Burying greasy side chains while satisfying the charges around them was the chemical problem at this site. The target, a DUF6894 domain-containing protein from an unclassified Sphingomonas, presented leucine, isoleucine and phenylalanine across its strands and helices, amid many acidic groups. The binder was a 68-residue helical miniprotein.

Target sequence: MLFLLILSPVQDVGGSIPHTDEMERYFLYLNEPGSRIADDEGFLAVDLNDAIRVATAGAREIMAAEILSGKLCFATSIQILNGRGATMHTAWFKDLVLVTDR

Starting binder: MEEEREEIIMRKVKVMFFYNPARRFLRYVKKRLEENPGDKEFQEYLKEAEKKEKKYKKRIEELEEKLQ

The two are predicted to dock like this:
């Protein structure tokens, strides 16, 4: 499935059926307490779900490195914007891992 | 000294958060140009992708040098 809500048409008048396999540009932000790190040039991904997958993997690598030094900051989040500056996705580090005590 | 090393490692991992997508983009552009070498739009993407990949690679190499 699909996720595909994206392809629901969306209603979307022209963007839902391109005959070219064009990718879309997304912009990643790493939001930490007191700072915001950005990639001004963005990156290409097939769709939003693909961009989320890429950013999530990177966030988990950051958390792995934090854990190796005995730390983990759950106030950090990732944010994905499209080329028009609209926020398409936000995820906090705490929501990207499962923490259990049993 | 151990804390300084840990800070450099964390800075490197945060740069990699942006470098890895840049490498992925470069690989994609190269693949499409292998399939269609005359694509002028992708020739321009190649310039952008190479510049961005080199920028982040240089930052990572500088941080790795500090870890030596």
């Amino acid at each position: 499935m699909l996720f595909l809500l994206i392809l629901s048409p969306v209603q979307d008048v022209g963007g839902s059926i391109p005959h070219t396999d064009e990718m879309e540009r997304y912009f990643l932000y790493l939001n930490e307490p007191g700072s915001r790190i950005a990639d001004d040039e963005g990156f290409l991904a097939v769709d939003l779900n693909d961009a989320i997958r890429v950013a999530t993997a990177g966030a988990r690598e950051i958390m792995a490195a934090e854990i190796l030094s005995g730390k983990l900051c759950f106030a950090t989040s990732i944010q994905i914007l499209n080329g028009r500056g609209a926020t398409m996705h936000t995820a906090w580090f705490k929501d990207l891992v499962l923490v259990t005590d049993r | 000294m151990e804390e300084e090393r840990e800070e450099i490692i964390m800075r490197k991992v945060k740069v990699m958060f942006f470098y890895n997508p840049a490498r992925r983009f470069l690989r994609y552009v190269k693949k499409r140009l292998e399939e269609n070498p005359g694509d002028k739009e992708f020739q321009e993407y190649l310039k952008e992708a190479e510049k961005k990949e080199k920028k982040y690679k240089k930052r990572i190499e500088e941080l790795e040098e500090k870890l030596q």

All structures here were predicted, and every outcome came from a computed assessment of the interface, with nothing measured. Each mutant was made from the baseline, the best design up to that point, and compared with it.

## M10Q and F18Y

In the binder's first helix, Met10 lay against the target's Ala65 and Glu66, and Phe18 against its Leu28, Ile37, Ala38 and Asp39. Mutating both was strongly disfavored by the calculation. Gln10 and Tyr18 formed hydrogen bonds to the target backbone, but binder Phe17 lost target Leu30. The new bonds may not have repaid the cost of burying polar groups.

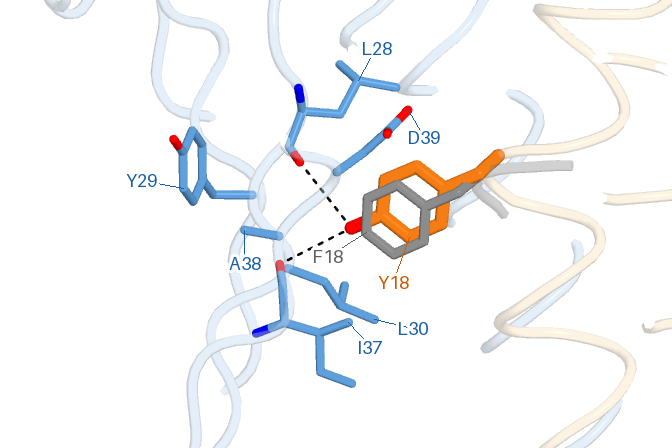
F18Y near target Leu28, Ile37 and Asp39, with the old side chain gray, the new one orange and target residues blue. The close-ups each come from a single predicted structure, whose polar contacts are dashed; the text goes by what most predictions agree on, which may be fewer bonds.

## F18Q and R24E

This mutant changed Phe18 on its strand patch together with Arg24, which paired with target Asp50 and touched Val54. Predicted binding was much weaker. Gln18 only grazed the patch, and Glu24 made no salt bridge. Lost aromatic packing, an acid near an acid, or both could have been responsible.

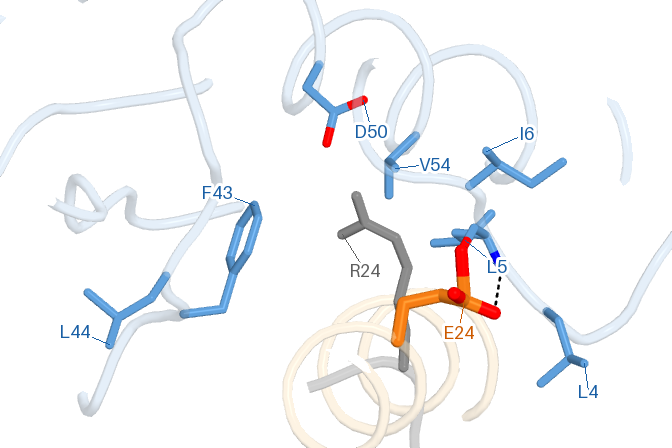
R24E with target Leu4, Asp50 and Val54.

## K14G and R24K

Binder Lys14 rested on target Leu30 and formed a salt bridge with Glu32, while Arg24 did so with Asp50. The double mutation was predicted to be very damaging. Gly14 had no lasting contact; Lys24 kept the bridge but approached the target's like-charged Arg53. Glycine, which removes a side chain and loosens helices, was a plausible but unproven culprit.

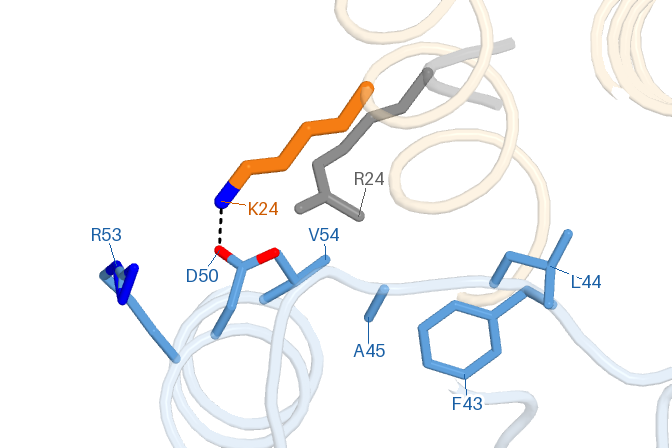
R24K with target Asp50, Arg53 and Val54.

## V13A

Binder Val13 sat against Ile62 and Ala65 on a target helix. Trimming it to alanine weakened predicted binding. Ala13 reached only Ile62, suggesting that valine's branches filled useful space.

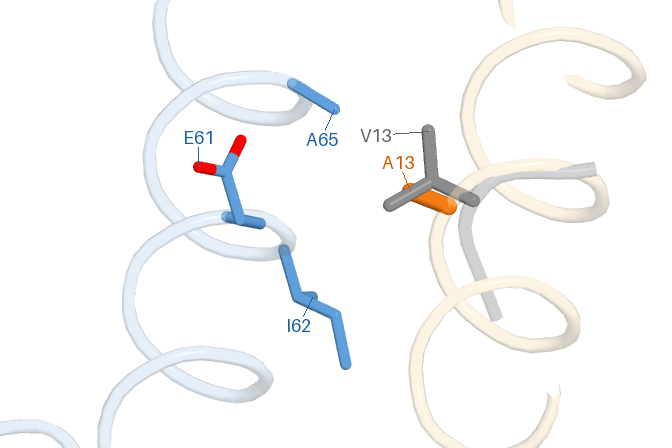
V13A with target Glu61, Ile62 and Ala65.

## F17Y

Binder Phe17 occupied a pocket lined by target Leu28, Leu30, Ala55, Gly58, Ile62 and Ile78. Tyrosine was predicted to be tolerated, with no clear gain, so the baseline stood. The ring kept its packing, and a hydrogen bond to the backbone of target Tyr29 perhaps offset burial of the hydroxyl.

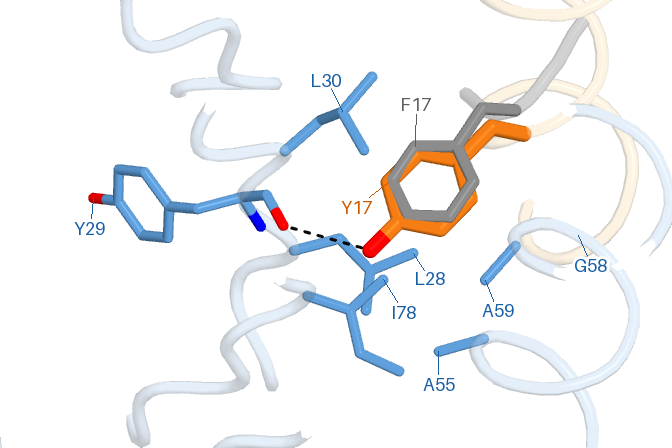
F17Y among target Leu28, Tyr29, Leu30 and Ile78.

## F17M and R24F

Here the pocket-filling Phe17 changed along with Arg24, the partner of target Asp50. The calculation heavily disfavored the pair. The binder adopted a different pose, with Met17 beside target Asp50, Arg53 and Val54, and Phe24 on Leu28 and Ile78. The pocket may have attracted the relocated ring.

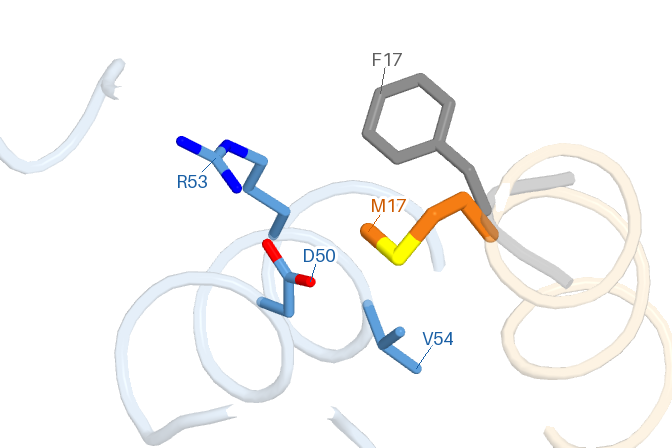
F17M with target Asp50, Arg53 and Val54, the old binder superimposed on the new pose.

## F17Y and Y45N

The tyrosine substitution at the binder's pocket residue was combined with a mutation of second-helix Tyr45, which only brushed target Arg25. Predicted binding was weaker. Tyr17 made its backbone hydrogen bond again, and Asn45 skimmed target Thr20. Since F17Y alone was neutral, Y45N was implicated. The contacts offered no explanation, though asparagine is a poor helix former.

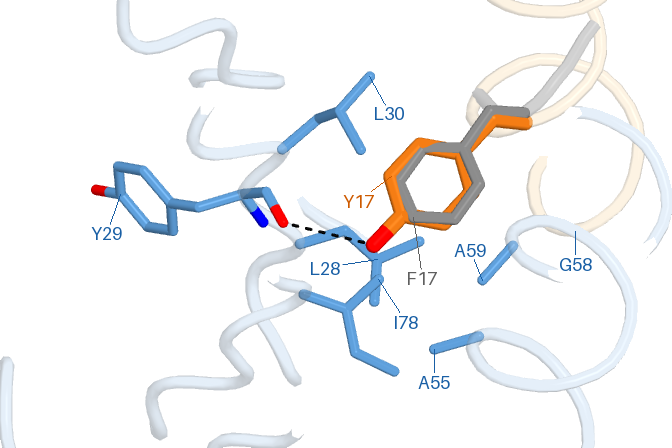
F17Y with target Leu28, Tyr29 and Ala55.

## Y28Q

Binder Tyr28 leaned on Met23 in a target loop. Glutamine left predicted binding essentially unchanged and was not adopted. It still touched Met23, so this contact apparently needed no ring.

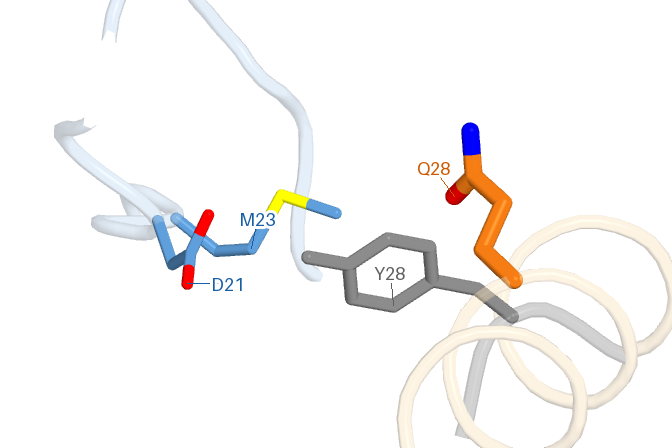
Y28Q beside target Asp21 and Met23.

## K14F and K52I

Two binder lysines were replaced: Lys14, paired with target Glu32, and Lys52, which paired with Asp39 and hydrogen-bonded to the Gly42 backbone. This was predicted to be severely damaging. No reliable binding arrangement emerged, so new contacts could not be read. Losing both charge pairs was one possible cause.

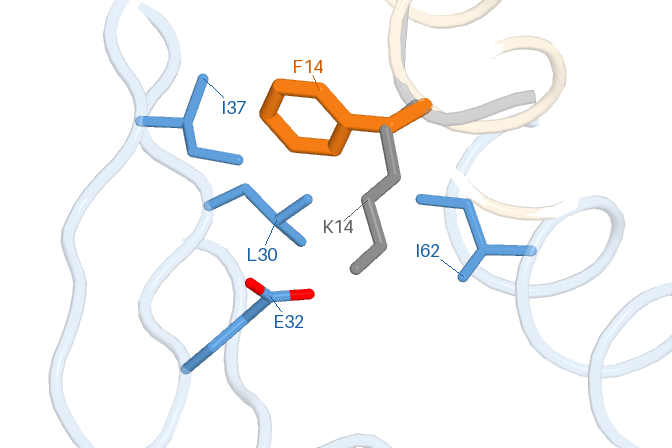
K14F with target Leu30, Glu32 and Ile37, the mutant superimposed on the baseline's pose.

## M10I and F25M

Binder Met10 touched target Ala65 and Glu66, and Phe25 touched Leu44. With both mutated, predicted binding was stronger, and this mutant became the baseline. Ile10 kept the same partners, while Met25 reached target Phe43 as well as Leu44. Binder Glu7 gained a salt bridge to target Lys71, and Val13 and Lys14 added contacts with target Glu61 and Ile62, respectively. The helix probably seated more snugly, though neither mutation could be credited alone.

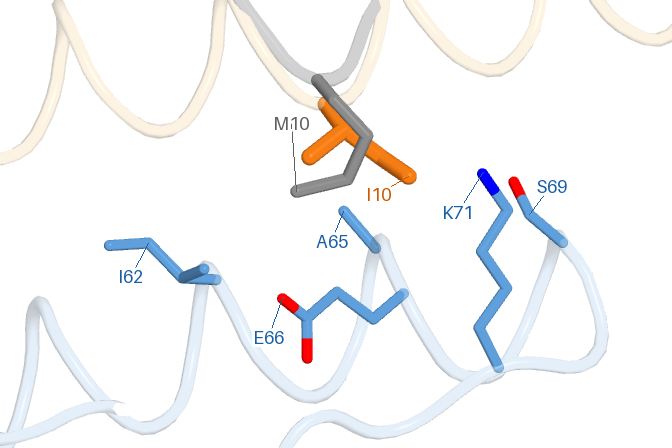
M10I with target Ala65, Glu66 and Lys71.

## R24E and E48Q

In the new baseline, binder Arg24 engaged target Asp50, Val54 and the Leu44 backbone, while Glu48 paired with target Arg25. The calculation disfavored changing both. Glu24 made no persistent contact, and Gln48 kept only a hydrogen bond to Arg25. Repulsion between Glu24 and target Asp50 may have contributed.

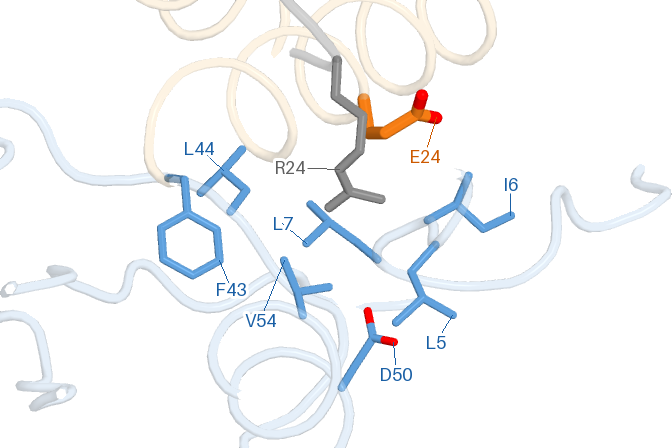
R24E with target Leu44, Asp50 and Val54.

## R24Y

Next, Arg24 alone was mutated, at its station beside target Asp50, Val54 and Leu44. The calculation rated tyrosine about equal, and arginine stayed. The pose shifted: Tyr24 lay on target Leu5 and Val54, and binder Phe42 and Tyr45 met target Met23. New packing seemed able to compensate for the salt bridge.

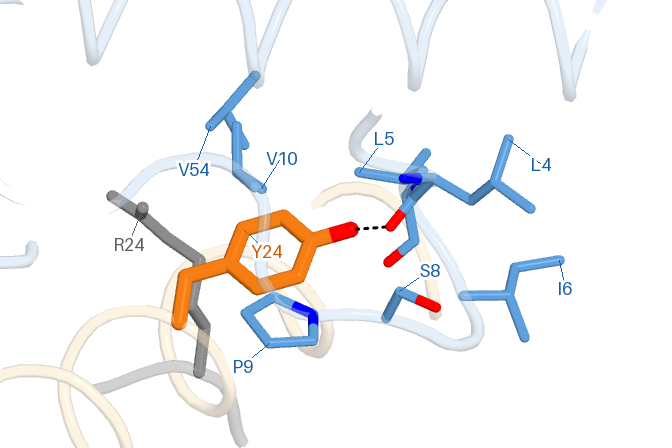
R24Y with target Leu4, Leu5 and Val54.

## I10K

Binder Ile10 covered target Ala65 and Glu66. A lysine there was predicted to be damaging. Lys10 lost Ala65 and came close to target Lys71, whose salt bridge with binder Glu7 disappeared. Poorer packing and like-charge repulsion probably outweighed any attraction to Glu66.

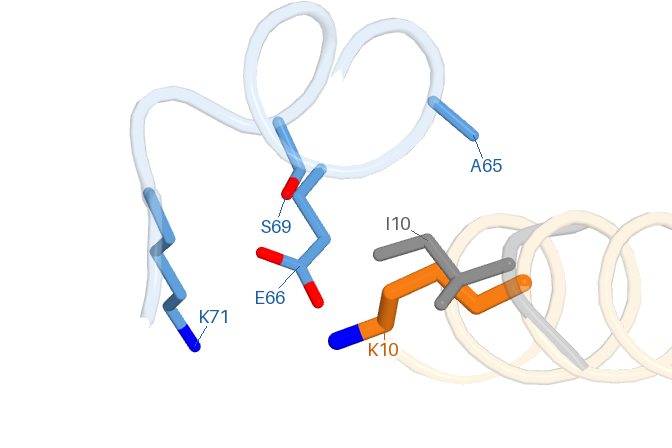
I10K with target Ala65, Glu66 and Lys71.

## P21F and Y45W

Binder Pro21 nestled against target Leu28, Phe43 and Val54, while Tyr45 hardly reached Arg25. The two larger rings were predicted to be tolerated without advantage and were not kept. Phe21 added target Ala51 and Ala55, and Trp45 met Met23 and Leu44, but binder Phe17 lost target Leu30 and Ile62. Gains and losses may have cancelled.

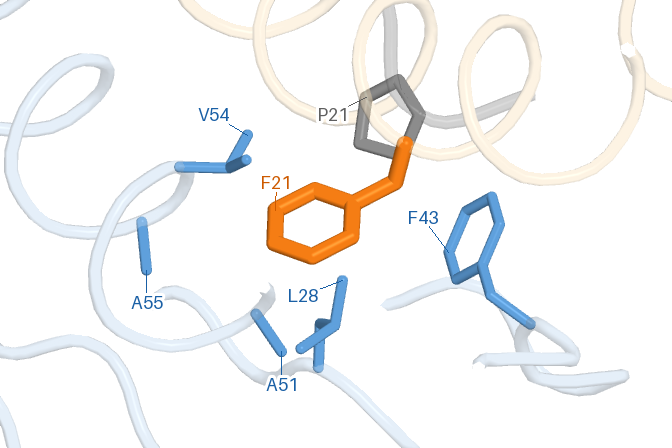
P21F with target Leu28, Phe43, Ala51 and Val54.

## V13S and R24M

Binder Val13 now touched target Glu61, Ile62 and Ala65, and Arg24 held Asp50. Replacing both made predicted binding far weaker. Ser13 had no stable partner, and the binder shifted, bringing Met24 onto target Leu28, Gly58 and Ile78. As with Phe24 earlier, a greasy side chain may have been drawn toward the pocket, although V13S could also have contributed.

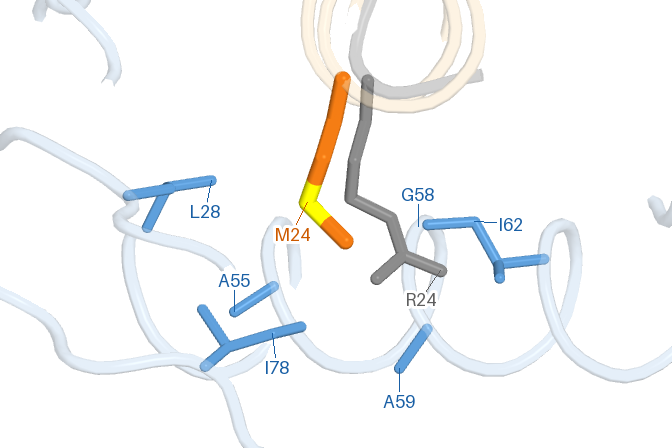
R24M with target Leu28, Gly58 and Ile78, the old binder superimposed on the new pose.

## E48T

Glu48, on the binder's second helix, formed a salt bridge with target Arg25. Threonine made no clear difference to the calculation, leaving the baseline in place. Thr48 touched target Glu41 instead. The bridge was apparently dispensable, which cast more suspicion on R24E in the earlier pairing with E48Q.

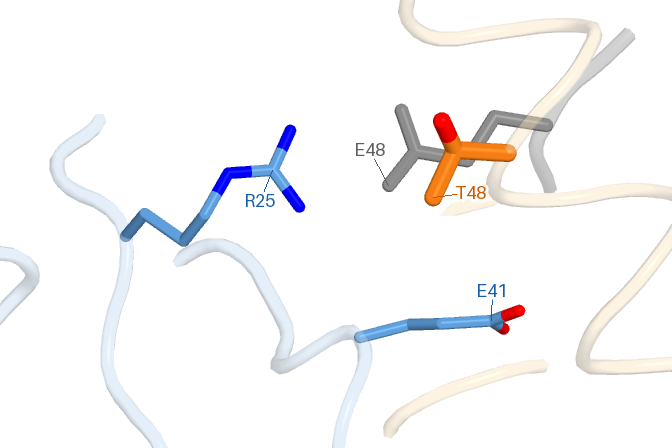
E48T with target Arg25 and Glu41.

## K14F

Binder Lys14 lay across target Leu30 and Ile62 and paired with Glu32. Phenylalanine on its own was strongly disfavored by the calculation. Phe14 touched target Leu30 and Ile37, but the salt bridge was gone and other binder contacts loosened. Lysine probably suited this spot by combining a slender nonpolar stem with a charged tip, which glycine also lacked.

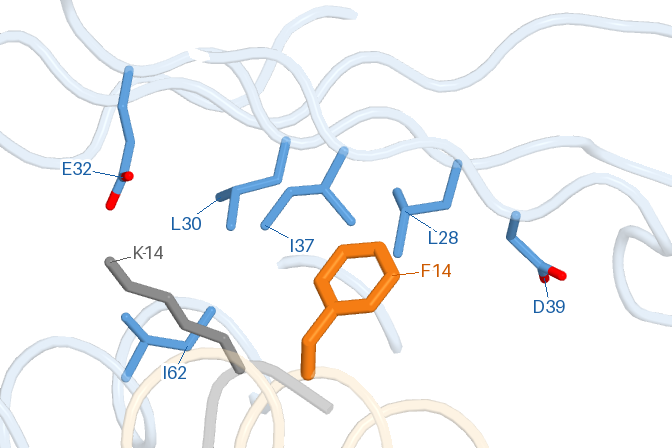
K14F with target Leu30, Glu32, Ile37 and Ile62.

## F17W

This mutation enlarged binder Phe17, in the pocket between the target's Leu28 and Leu30 and its Gly58 helix. Predicted binding fell sharply. Trp17 kept the pocket contacts and hydrogen-bonded to the backbone of target Ala55, yet the pose shifted and binder Arg24 and Lys52 each lost an interaction. A pocket that accepted tyrosine was probably too tight for the fused rings.

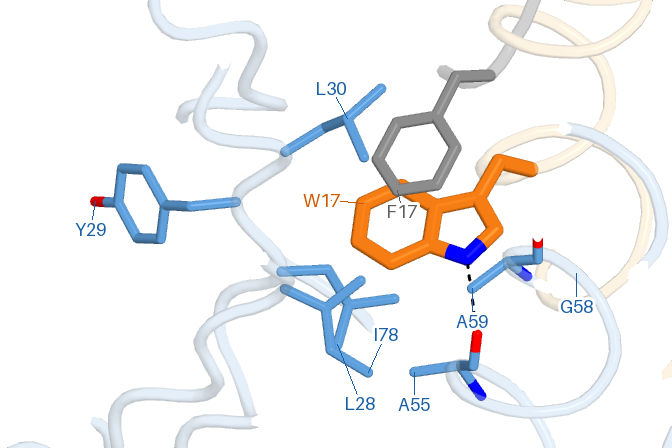
F17W among target Leu28, Leu30, Ala55 and Gly58.

## P21A

Pro21, within the binder's first helix, contacted target Leu28, Phe43 and Val54. Alanine was predicted to be advantageous and was carried into the baseline. Ala21 touched only Phe43. Binder Phe17 traded target Leu30 and Ile62 for Val54, and Phe18 gained Phe43. These contacts did not fully explain the gain. Alanine may have restored the helical hydrogen bond that proline cannot donate, without the bulk of phenylalanine.

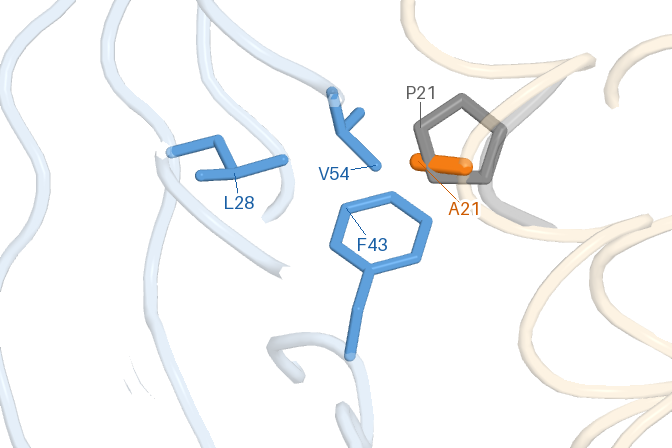
P21A with target Leu28, Phe43 and Val54.

## What the predictions favored

The best design carried M10I, P21A and F25M. It had a confidently modelled interface and much stronger predicted binding than the start.

Final binder: MEEEREEIIIRKVKVMFFYNAARRMLRYVKKRLEENPGDKEFQEYLKEAEKKEKKYKKRIEELEEKLQ

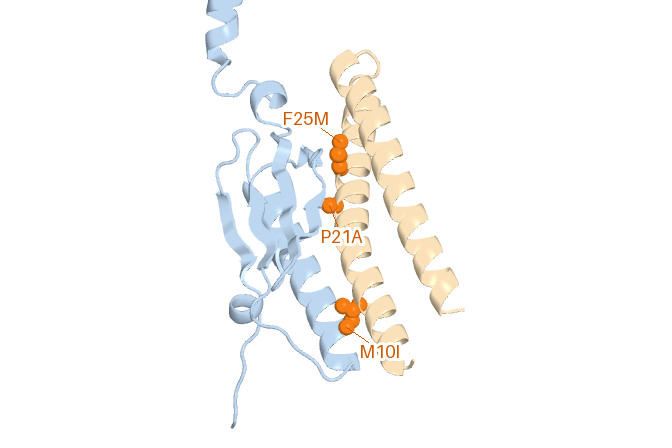
The final complex, with the target pale blue, the binder pale orange and side chains differing from the start as orange spheres.

The predictions favored a largely nonpolar face on the binder's first helix. Phenylalanine or tyrosine at 17 filled the pocket around target Leu28 and Ile78, with Phe18 on the adjacent strands. Ile10 and Val13 suited the target helix bearing Ile62 and Ala65, and small Ala21 and flexible Met25 suited target Phe43, though Ile10 and Met25 were introduced only together.

Among the binder's charges, Lys14 opposite target Glu32 had the clearest support. Lys52 faced target Asp39 but was never mutated alone. Binder Arg24 could give way to tyrosine, and Tyr28 and Glu48 also tolerated substitution.

The calculations argued against tryptophan at binder position 17, phenylalanine at 14, lysine at 10 and shrinking Val13. With less certainty, because other mutations accompanied them, they also discouraged polar replacements for Phe18, asparagine at 45, and an acidic or purely greasy residue at 24.